The target is single-strand binding protein: MEITGKLLKKSEIRQPSETFTVQEFYLDCSRYDQITGQKRENILKFQVTGSKIDTVLSKVNNGDLVNVFFNVKGRFWEKETEGEVKKGHSQSLDAWRIDIKQPSNGETIEYEDDDLPF

The starting nanobody, numbered sequentially like the target: EVQLVESGGGLVQPGGSLRLSCAASGFTISRYDMAWFRQAPGKEREFVAESWYSSYKNYGASVVGRFTMSRDDSKNTVYLQMNSLRAEDTAVYYCAAHRVNLRGPSKEYWGQGTLVTVSS

Structure prediction before any mutation:
């Protein structure tokens, strides 16, 4: 799957376990509807995991216009903590390629680092 | 004070061309989704074109292939090149700007419009 948008911000790289690293980003995919002319706001959160962080996301800057190639992933999970079993579901947009369509031309401060929920 | 000021409207015969300009002041267009809309008398406002930067463009079905949007962020201006004009292109043309805001309503600005009349 692929989508075009403006990269709003990348998160810090996180390492929840010794073998798992992740970095997230928000993409502004908002567009006018071609038929109704109404603005359809669409802000999507993506993730990149493992070695792809360096090859896919490290070269991309906040404010870049990009095309993102991704898979939609979802799974049920169970976690046992102190004898209790907790169950849930996780869904993610896993980016595997990002093409820069137009780089940002120097940064203007449009979003502060602490404003986005990662 | 934020302003979008359209210009370049006028009377043109069918098959002719016009180029509209929209000059922005009070903000910089570089990070905005810039757009053109039009409204003919007695009709709903209609989407014409939008542009993210110079490289992403999207057109309304009624104008695709005939109209070309461009922008010059260094001049804080967007343009609409209108070719192969038809009588149904007669409308007031509006420039608009939109940007997502994290803490409140999105930013949206509108111009006052410029009249384009296509008649034989």
């Amino acid at each position: 799957m692929e989508i075009t948008g403006k990269l709003l911000k990348k998160s810090e790289i996180r390492q929840p376990s010794e073998t798992f690293t992740v970095q997230e980003f928000y993409l502004d995919c908002s567009r006018y509807d071609q038929i109704t002319g109404q603005k359809r706001e669409n802000i999507l959160k993506f993730q990149v995991t493992g070695s792809k962080i360096d090859t896919v996301l490290s070269k991309v800057n906040n404010g870049d216009l990009v095309n993102v190639f991704f898979n939609v992933k979802g799974r049920f999970w169970e976690k046992e903590t102190e004898g209790e079993v907790k169950k849930g579901h996780s869904q993610s947009l896993d980016a595997w390629r990002i093409d820069i369509k137009q780089p940002s031309n120097g940064e203007t401060i449009e979003y502060e680092d602490d404003d986005l929920p990662f | 004070e934020v302003q979008l000021v359209e210009s370049g409207g006028g009377l043109v015969q069918p098959g002719g061309s016009l180029r509209l300009s929209c000059a922005a002041s009070g903000f910089t267009i570089s990070r905005y989704d810039m757009a053109w809309f039009r409204q003919a008398p007695g009709k709903e406002r209609e989407f014409v074109a939008e542009s993210w930067y110079s490289s992403y463009k999207n057109y309304g079905a009624s104008v695709v292939g005939r109209f070309t949007m461009s922008r010059d962020d260094s001049k804080n201006t967007v343009y609409l090149q209108m070719n192969s004009l038809r009588a149904e292109d007669t409308a007031v043309y509006y420039c608009a700007a939109h940007r997502v805001n994290l803490r409140g309503p999105s930013k949206e600005y509108w111009g006052q419009g410029t009249l384009v009349t296509v008649s034989s």

All structures and binding effects here come from computation, not measurement.

The variant with nanobody substitutions E50F, S54Y and L102F is predicted to be a worse binder than the starting design, which remains the current lead. Originally, E50 forms a salt bridge with target K39, S54 hydrogen-bonds to target Q102, and L102 rests on target Y111 and L116. Phenylalanine cannot keep a salt bridge, but the variant has no reliable pose to show which change matters.

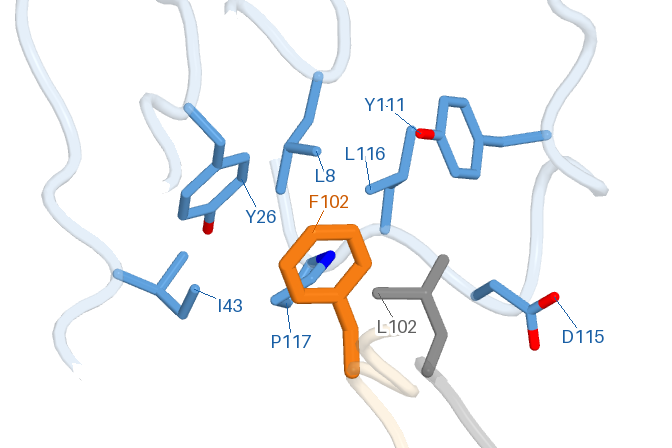
L102F near target Y111 and L116, with the old side chain gray, the new one orange and target residues blue. In every panel, a dashed line is a polar contact in that particular model; the description keeps to bonds found in a majority of the models.

The modeled complex suggests that S30R, N58F and V100L together tighten binding greatly. In CDR1, R30 gains a salt bridge with target E107 where serine had no steady contact. In CDR2, F58 trades a hydrogen bond to target Q34 for packing against target R31, whose flat guanidinium group suits an aromatic ring. In CDR3, the longer L100 keeps target I43 and also reaches L8 and E41. Any of these may contribute, and all carry forward in the new lead.

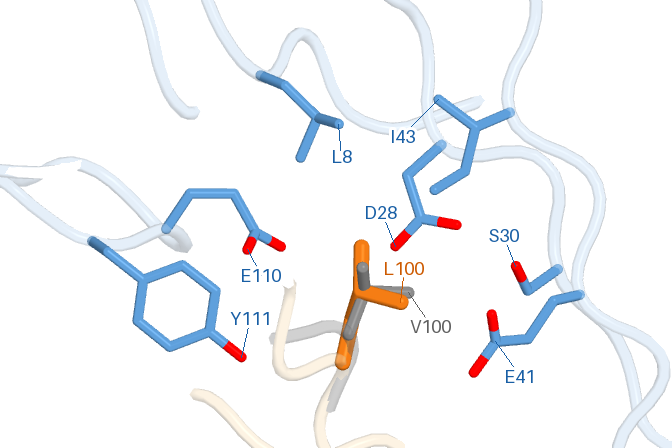
V100L beside target L8, E41 and I43.

The binder with A35V and Y53A is expected to underperform the current lead by a wide margin. The lead's small A35 sits against target Y32, while Y53 lies across target K6, L65 and Q102 and hydrogen-bonds to the G63 backbone. Valine may crowd the first site and alanine leave the second empty, though no dependable pose emerges to confirm either.

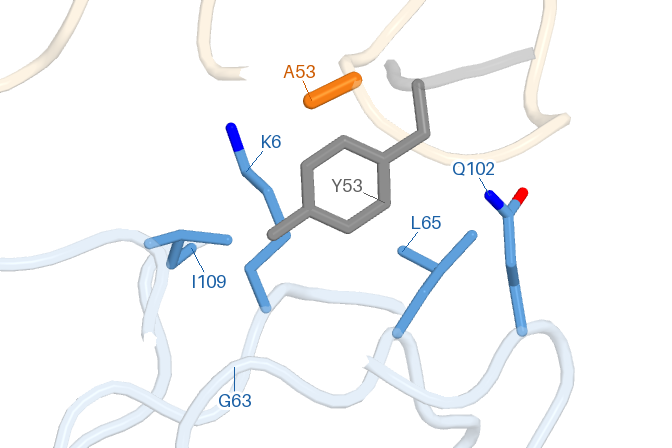
Y53A near target K6, G63, L65 and Q102, with the variant laid onto the earlier design's pose.

The computed binding call for R31N, L100F and E108V is a loss. The binder gives up hydrogen bonds from R31 to the target T108 backbone and from E108 to target Y32, and neither replacement finds a steady partner. F100 touches the same target residues as leucine, so the lost polar contacts are the more visible explanation.

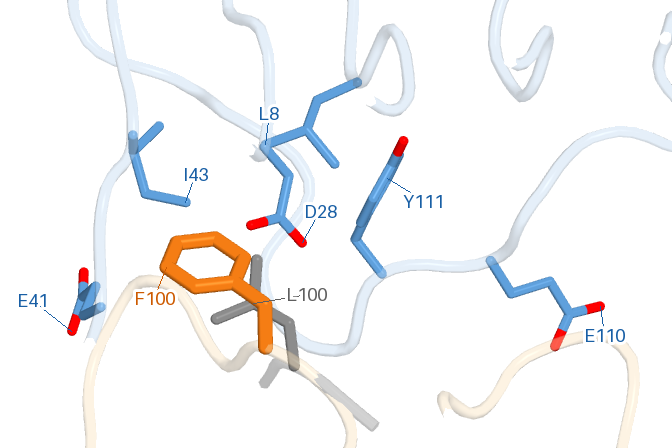
L100F among target L8, E41 and I43.

The variant carrying E50R, F58M and L100T is predicted to be a far worse binder than the current lead. Its pose is uncertain, but the lead suggests reasons. Arginine puts a positive charge where E50 pairs with target K39, methionine removes the ring against target R31, and threonine offers less hydrophobic surface to target L8 and I43.

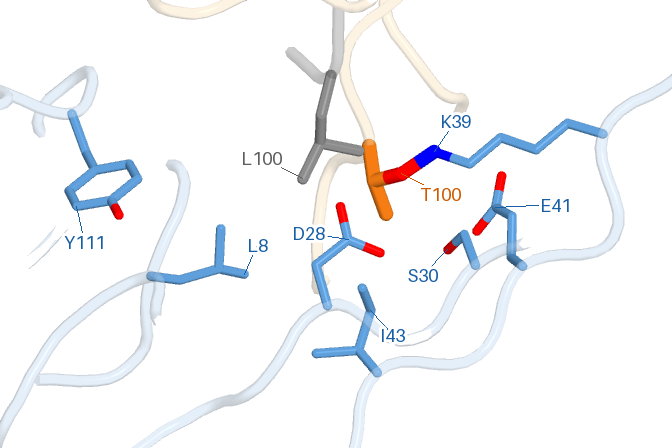
L100T near target L8, E41 and I43.

Modeling suggests that A35I, Y53F and R103G loosen binding greatly. I35 still packs against target Y32, but the binder's E50 loses its hydrogen bond to that residue's backbone, perhaps because of the added bulk nearby. F53 keeps target L65 and Q102 while losing K6 and, with no hydroxyl, the bond to G63. R103 only grazes the target's acidic tail in this lead, so its removal changes little visible contact.

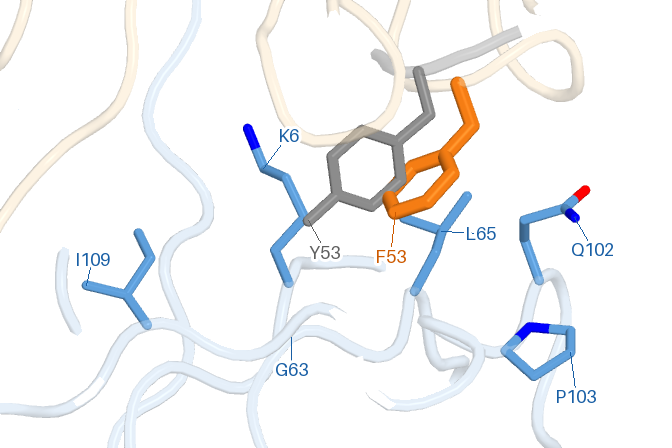
Y53F beside target K6, G63, L65 and Q102.

The binder with R30S, F58R and R103G underperforms the current lead in the prediction. S30 gives up the salt bridge with target E107. R58 gains a hydrogen bond to the target Y32 backbone but brings its positive charge close to target R31, a plausible cost. G103, like the arginine before it, just brushes the tail.

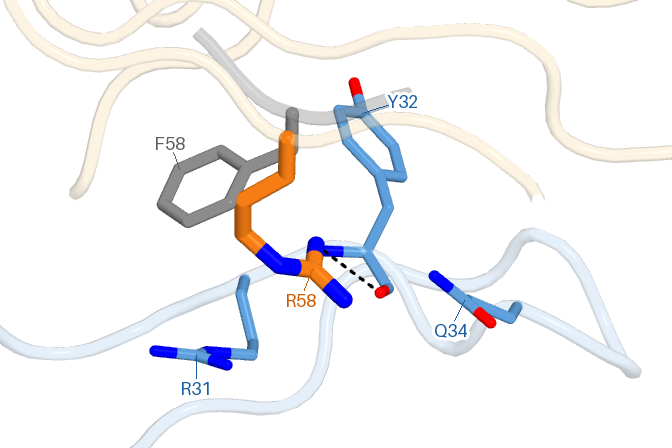
F58R beside target R31, Y32 and Q34.

The predicted binding call for H98N and E108T is a gain. In CDR3, N98 keeps histidine's packing against target Y32 and K39 and adds a hydrogen bond from its own backbone to Y32. T108 hydrogen-bonds to the target G37 backbone, whereas glutamate bonded to Y32. The framework's R45 and F47 also gain bonds to the target backbone at T36 and Q34, suggesting that smaller side chains let this stretch settle against the nanobody. Both substitutions join the lead.

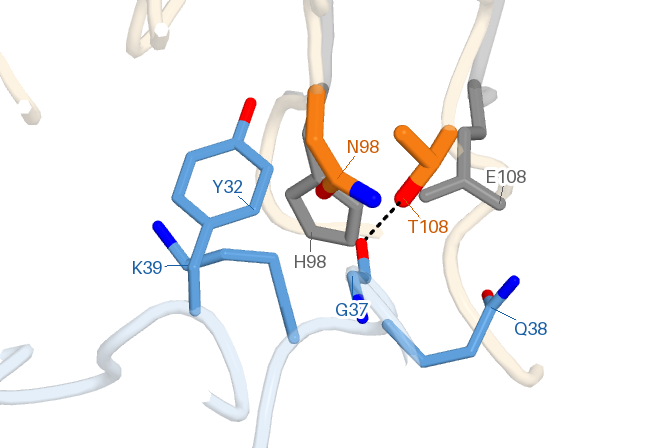
H98N and E108T with target Y32, G37 and K39.

With F58P and S106R, the variant is modeled as a far worse binder than the current lead, and it finds no trustworthy pose. Proline removes the ring facing target R31 and may distort the binder's strand. Arginine replaces a serine at the edge of target K39, where another positive charge could be unwelcome.

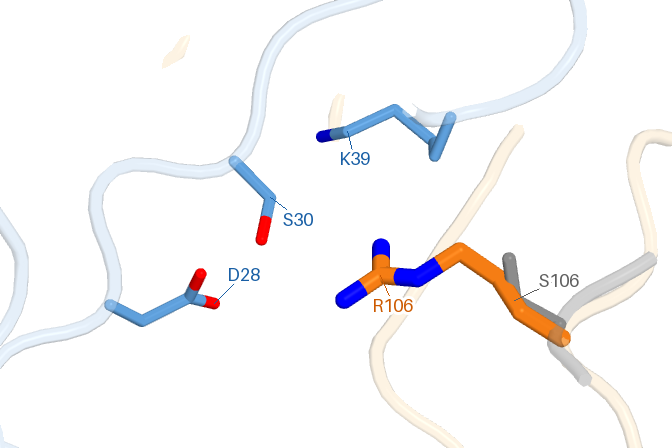
S106R near target D28, S30 and K39, with the variant laid onto the earlier design's pose.

The calculation suggests that S55R, F58D and L102T loosen binding greatly. In the lead, S55 hydrogen-bonds to target Q102, F58 lies on target R31, and L102 meets target Y111 and L116. Aspartate might seem a natural partner for R31, but this combination shows no benefit. Without a credible pose, the loss cannot be traced to one site.

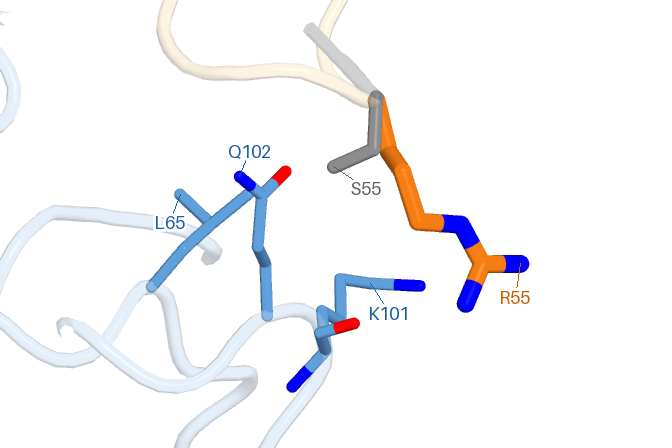
S55R near target L65, K101 and Q102, with the variant laid onto the earlier design's pose.

The binder with R30Y, Y53K and A96P is expected to underperform the current lead. Y30 still touches target E107 but cannot form a salt bridge. K53 retains only Q102 of tyrosine's target partners. P96 packs against target Y32, which alanine scarcely reached, but that apparently does not compensate.

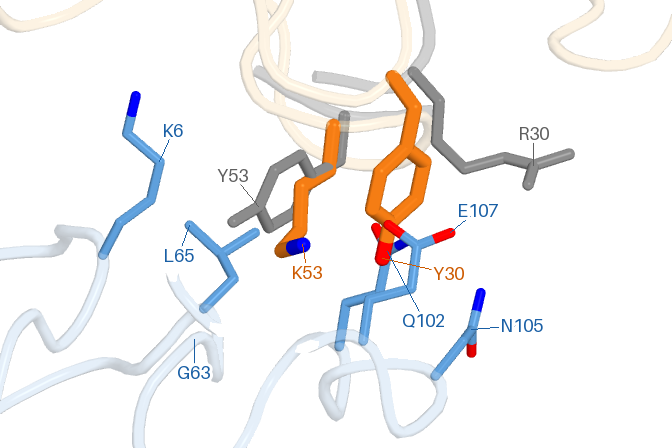
Y53K and R30Y with target K6, L65, Q102 and E107.

For F58N and R103G, the computed call is a large loss. Asparagine removes the aromatic packing on target R31, and glycine removes the salt bridges that R103 makes with target E112 and D115 in the current lead. Either could matter, and the variant's placement is too uncertain to say more.

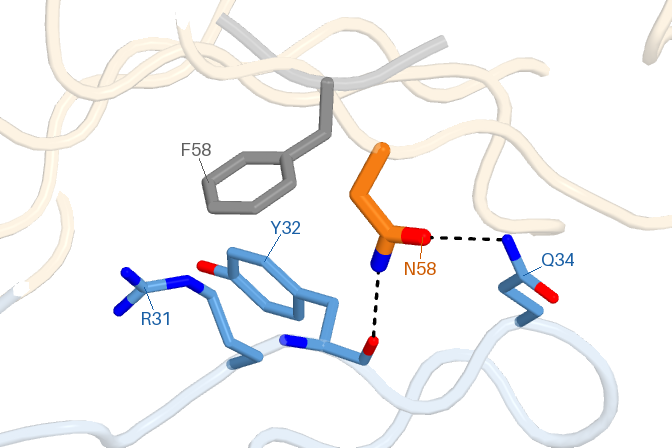
F58N beside target R31, Y32 and Q34.

The variant pairing F58N with T108D is predicted to be a far worse binder than the current lead. N58 hydrogen-bonds to target Q34 and the Y32 backbone but no longer packs on R31. D108 loses threonine's bond to target G37, and the binder's D33 lets go of target K6 and Y32. The new hydrogen bonds seem a poor exchange.

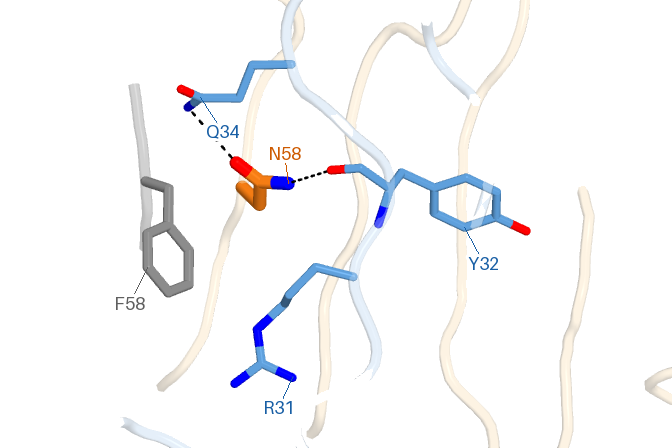
F58N with target R31, Y32 and Q34.

The modeled complex suggests that R30G, Y53R and L102Y loosen binding. G30 loses target E107, and R53 takes over the salt bridge while keeping the bond to target G63, but it leaves target K6 and L65. Y102 extends onto target L8 and I43 as the binder's L100 loses L8. The gains may largely duplicate what the lead already does.

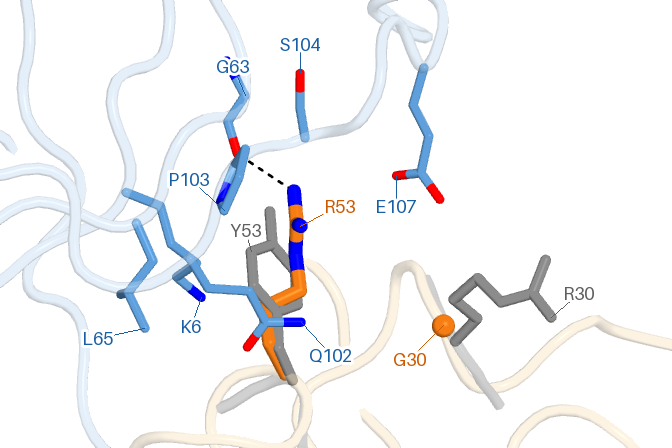
Y53R and R30G with target G63, L65, Q102 and E107.

The binder with R30S, F58N and R103G falls far short of the current lead in the prediction, with no convincing pose. These substitutions remove the arginines that pair with target E107, E112 and D115, along with the ring on target R31. F58N and R103G already fared badly together, so this says little about R30S itself.

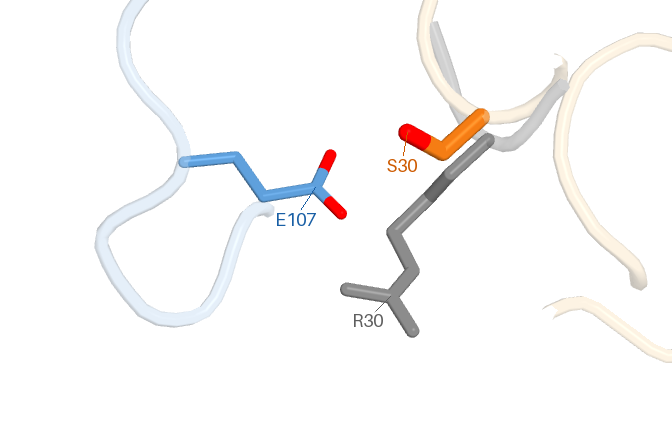
R30S beside target E107.

The predicted call for Y53F, N98R and T108L is a large loss. F53 keeps tyrosine's packing but not its hydrogen bond to target G63. R98 forms salt bridges with target D28 and E41, yet sits close to the target's positive K6 and K39 and loses the bond to Y32. L108 swaps the bond to target G37 for packing on Y32. Repulsion and lost hydrogen bonds plausibly outweigh the additions.

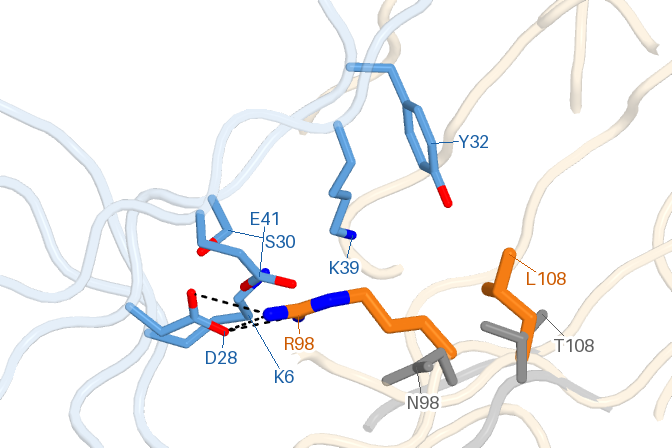
N98R and T108L with target K6, D28, Y32, K39 and E41, with the old binder laid onto the new pose.

The best design overall carries S30R, N58F, H98N, V100L and E108T. It is predicted to bind far better than the start, with moderate confidence in its interface.

Its sequence: EVQLVESGGGLVQPGGSLRLSCAASGFTIRRYDMAWFRQAPGKEREFVAESWYSSYKFYGASVVGRFTMSRDDSKNTVYLQMNSLRAEDTAVYYCAANRLNLRGPSKTYWGQGTLVTVSS

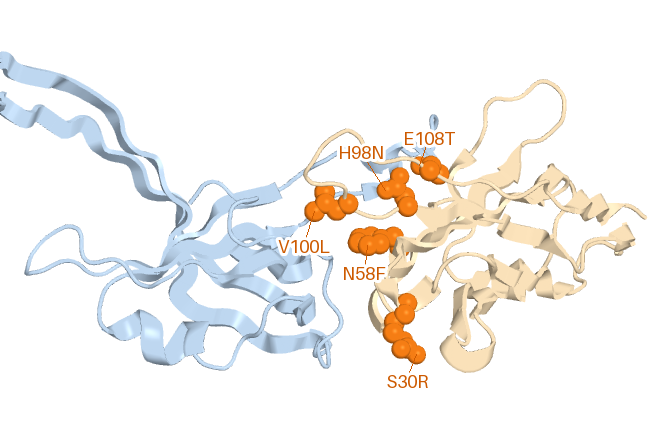
The whole final complex, with the target pale blue, the binder pale orange and side chains that differ from the start as orange spheres.

The predictions favor a binder that fits closely around the target's R31 to K39 stretch. That means an aromatic ring at binder position 58 against target R31, a small A35 against target Y32, compact polar residues at binder positions 98 and 108, and acidic D33 and E50 facing target K39. Around this center, they favor binder Y53, whose ring covers target L65 and whose hydroxyl can reach the G63 backbone, and binder S55 for hydrogen bonding to target Q102. Leucines at binder positions 100 and 102 cover the target's hydrophobic L8, I43, Y111 and L116, while arginines at 30 and 103 meet its acidic tail.

They disfavor combinations that put positive charge near target R31 or K39, remove the ring at binder position 58, enlarge binder A35 or replace binder Y53. Because every variant changes several residues at once, these preferences are inferences from groups of substitutions.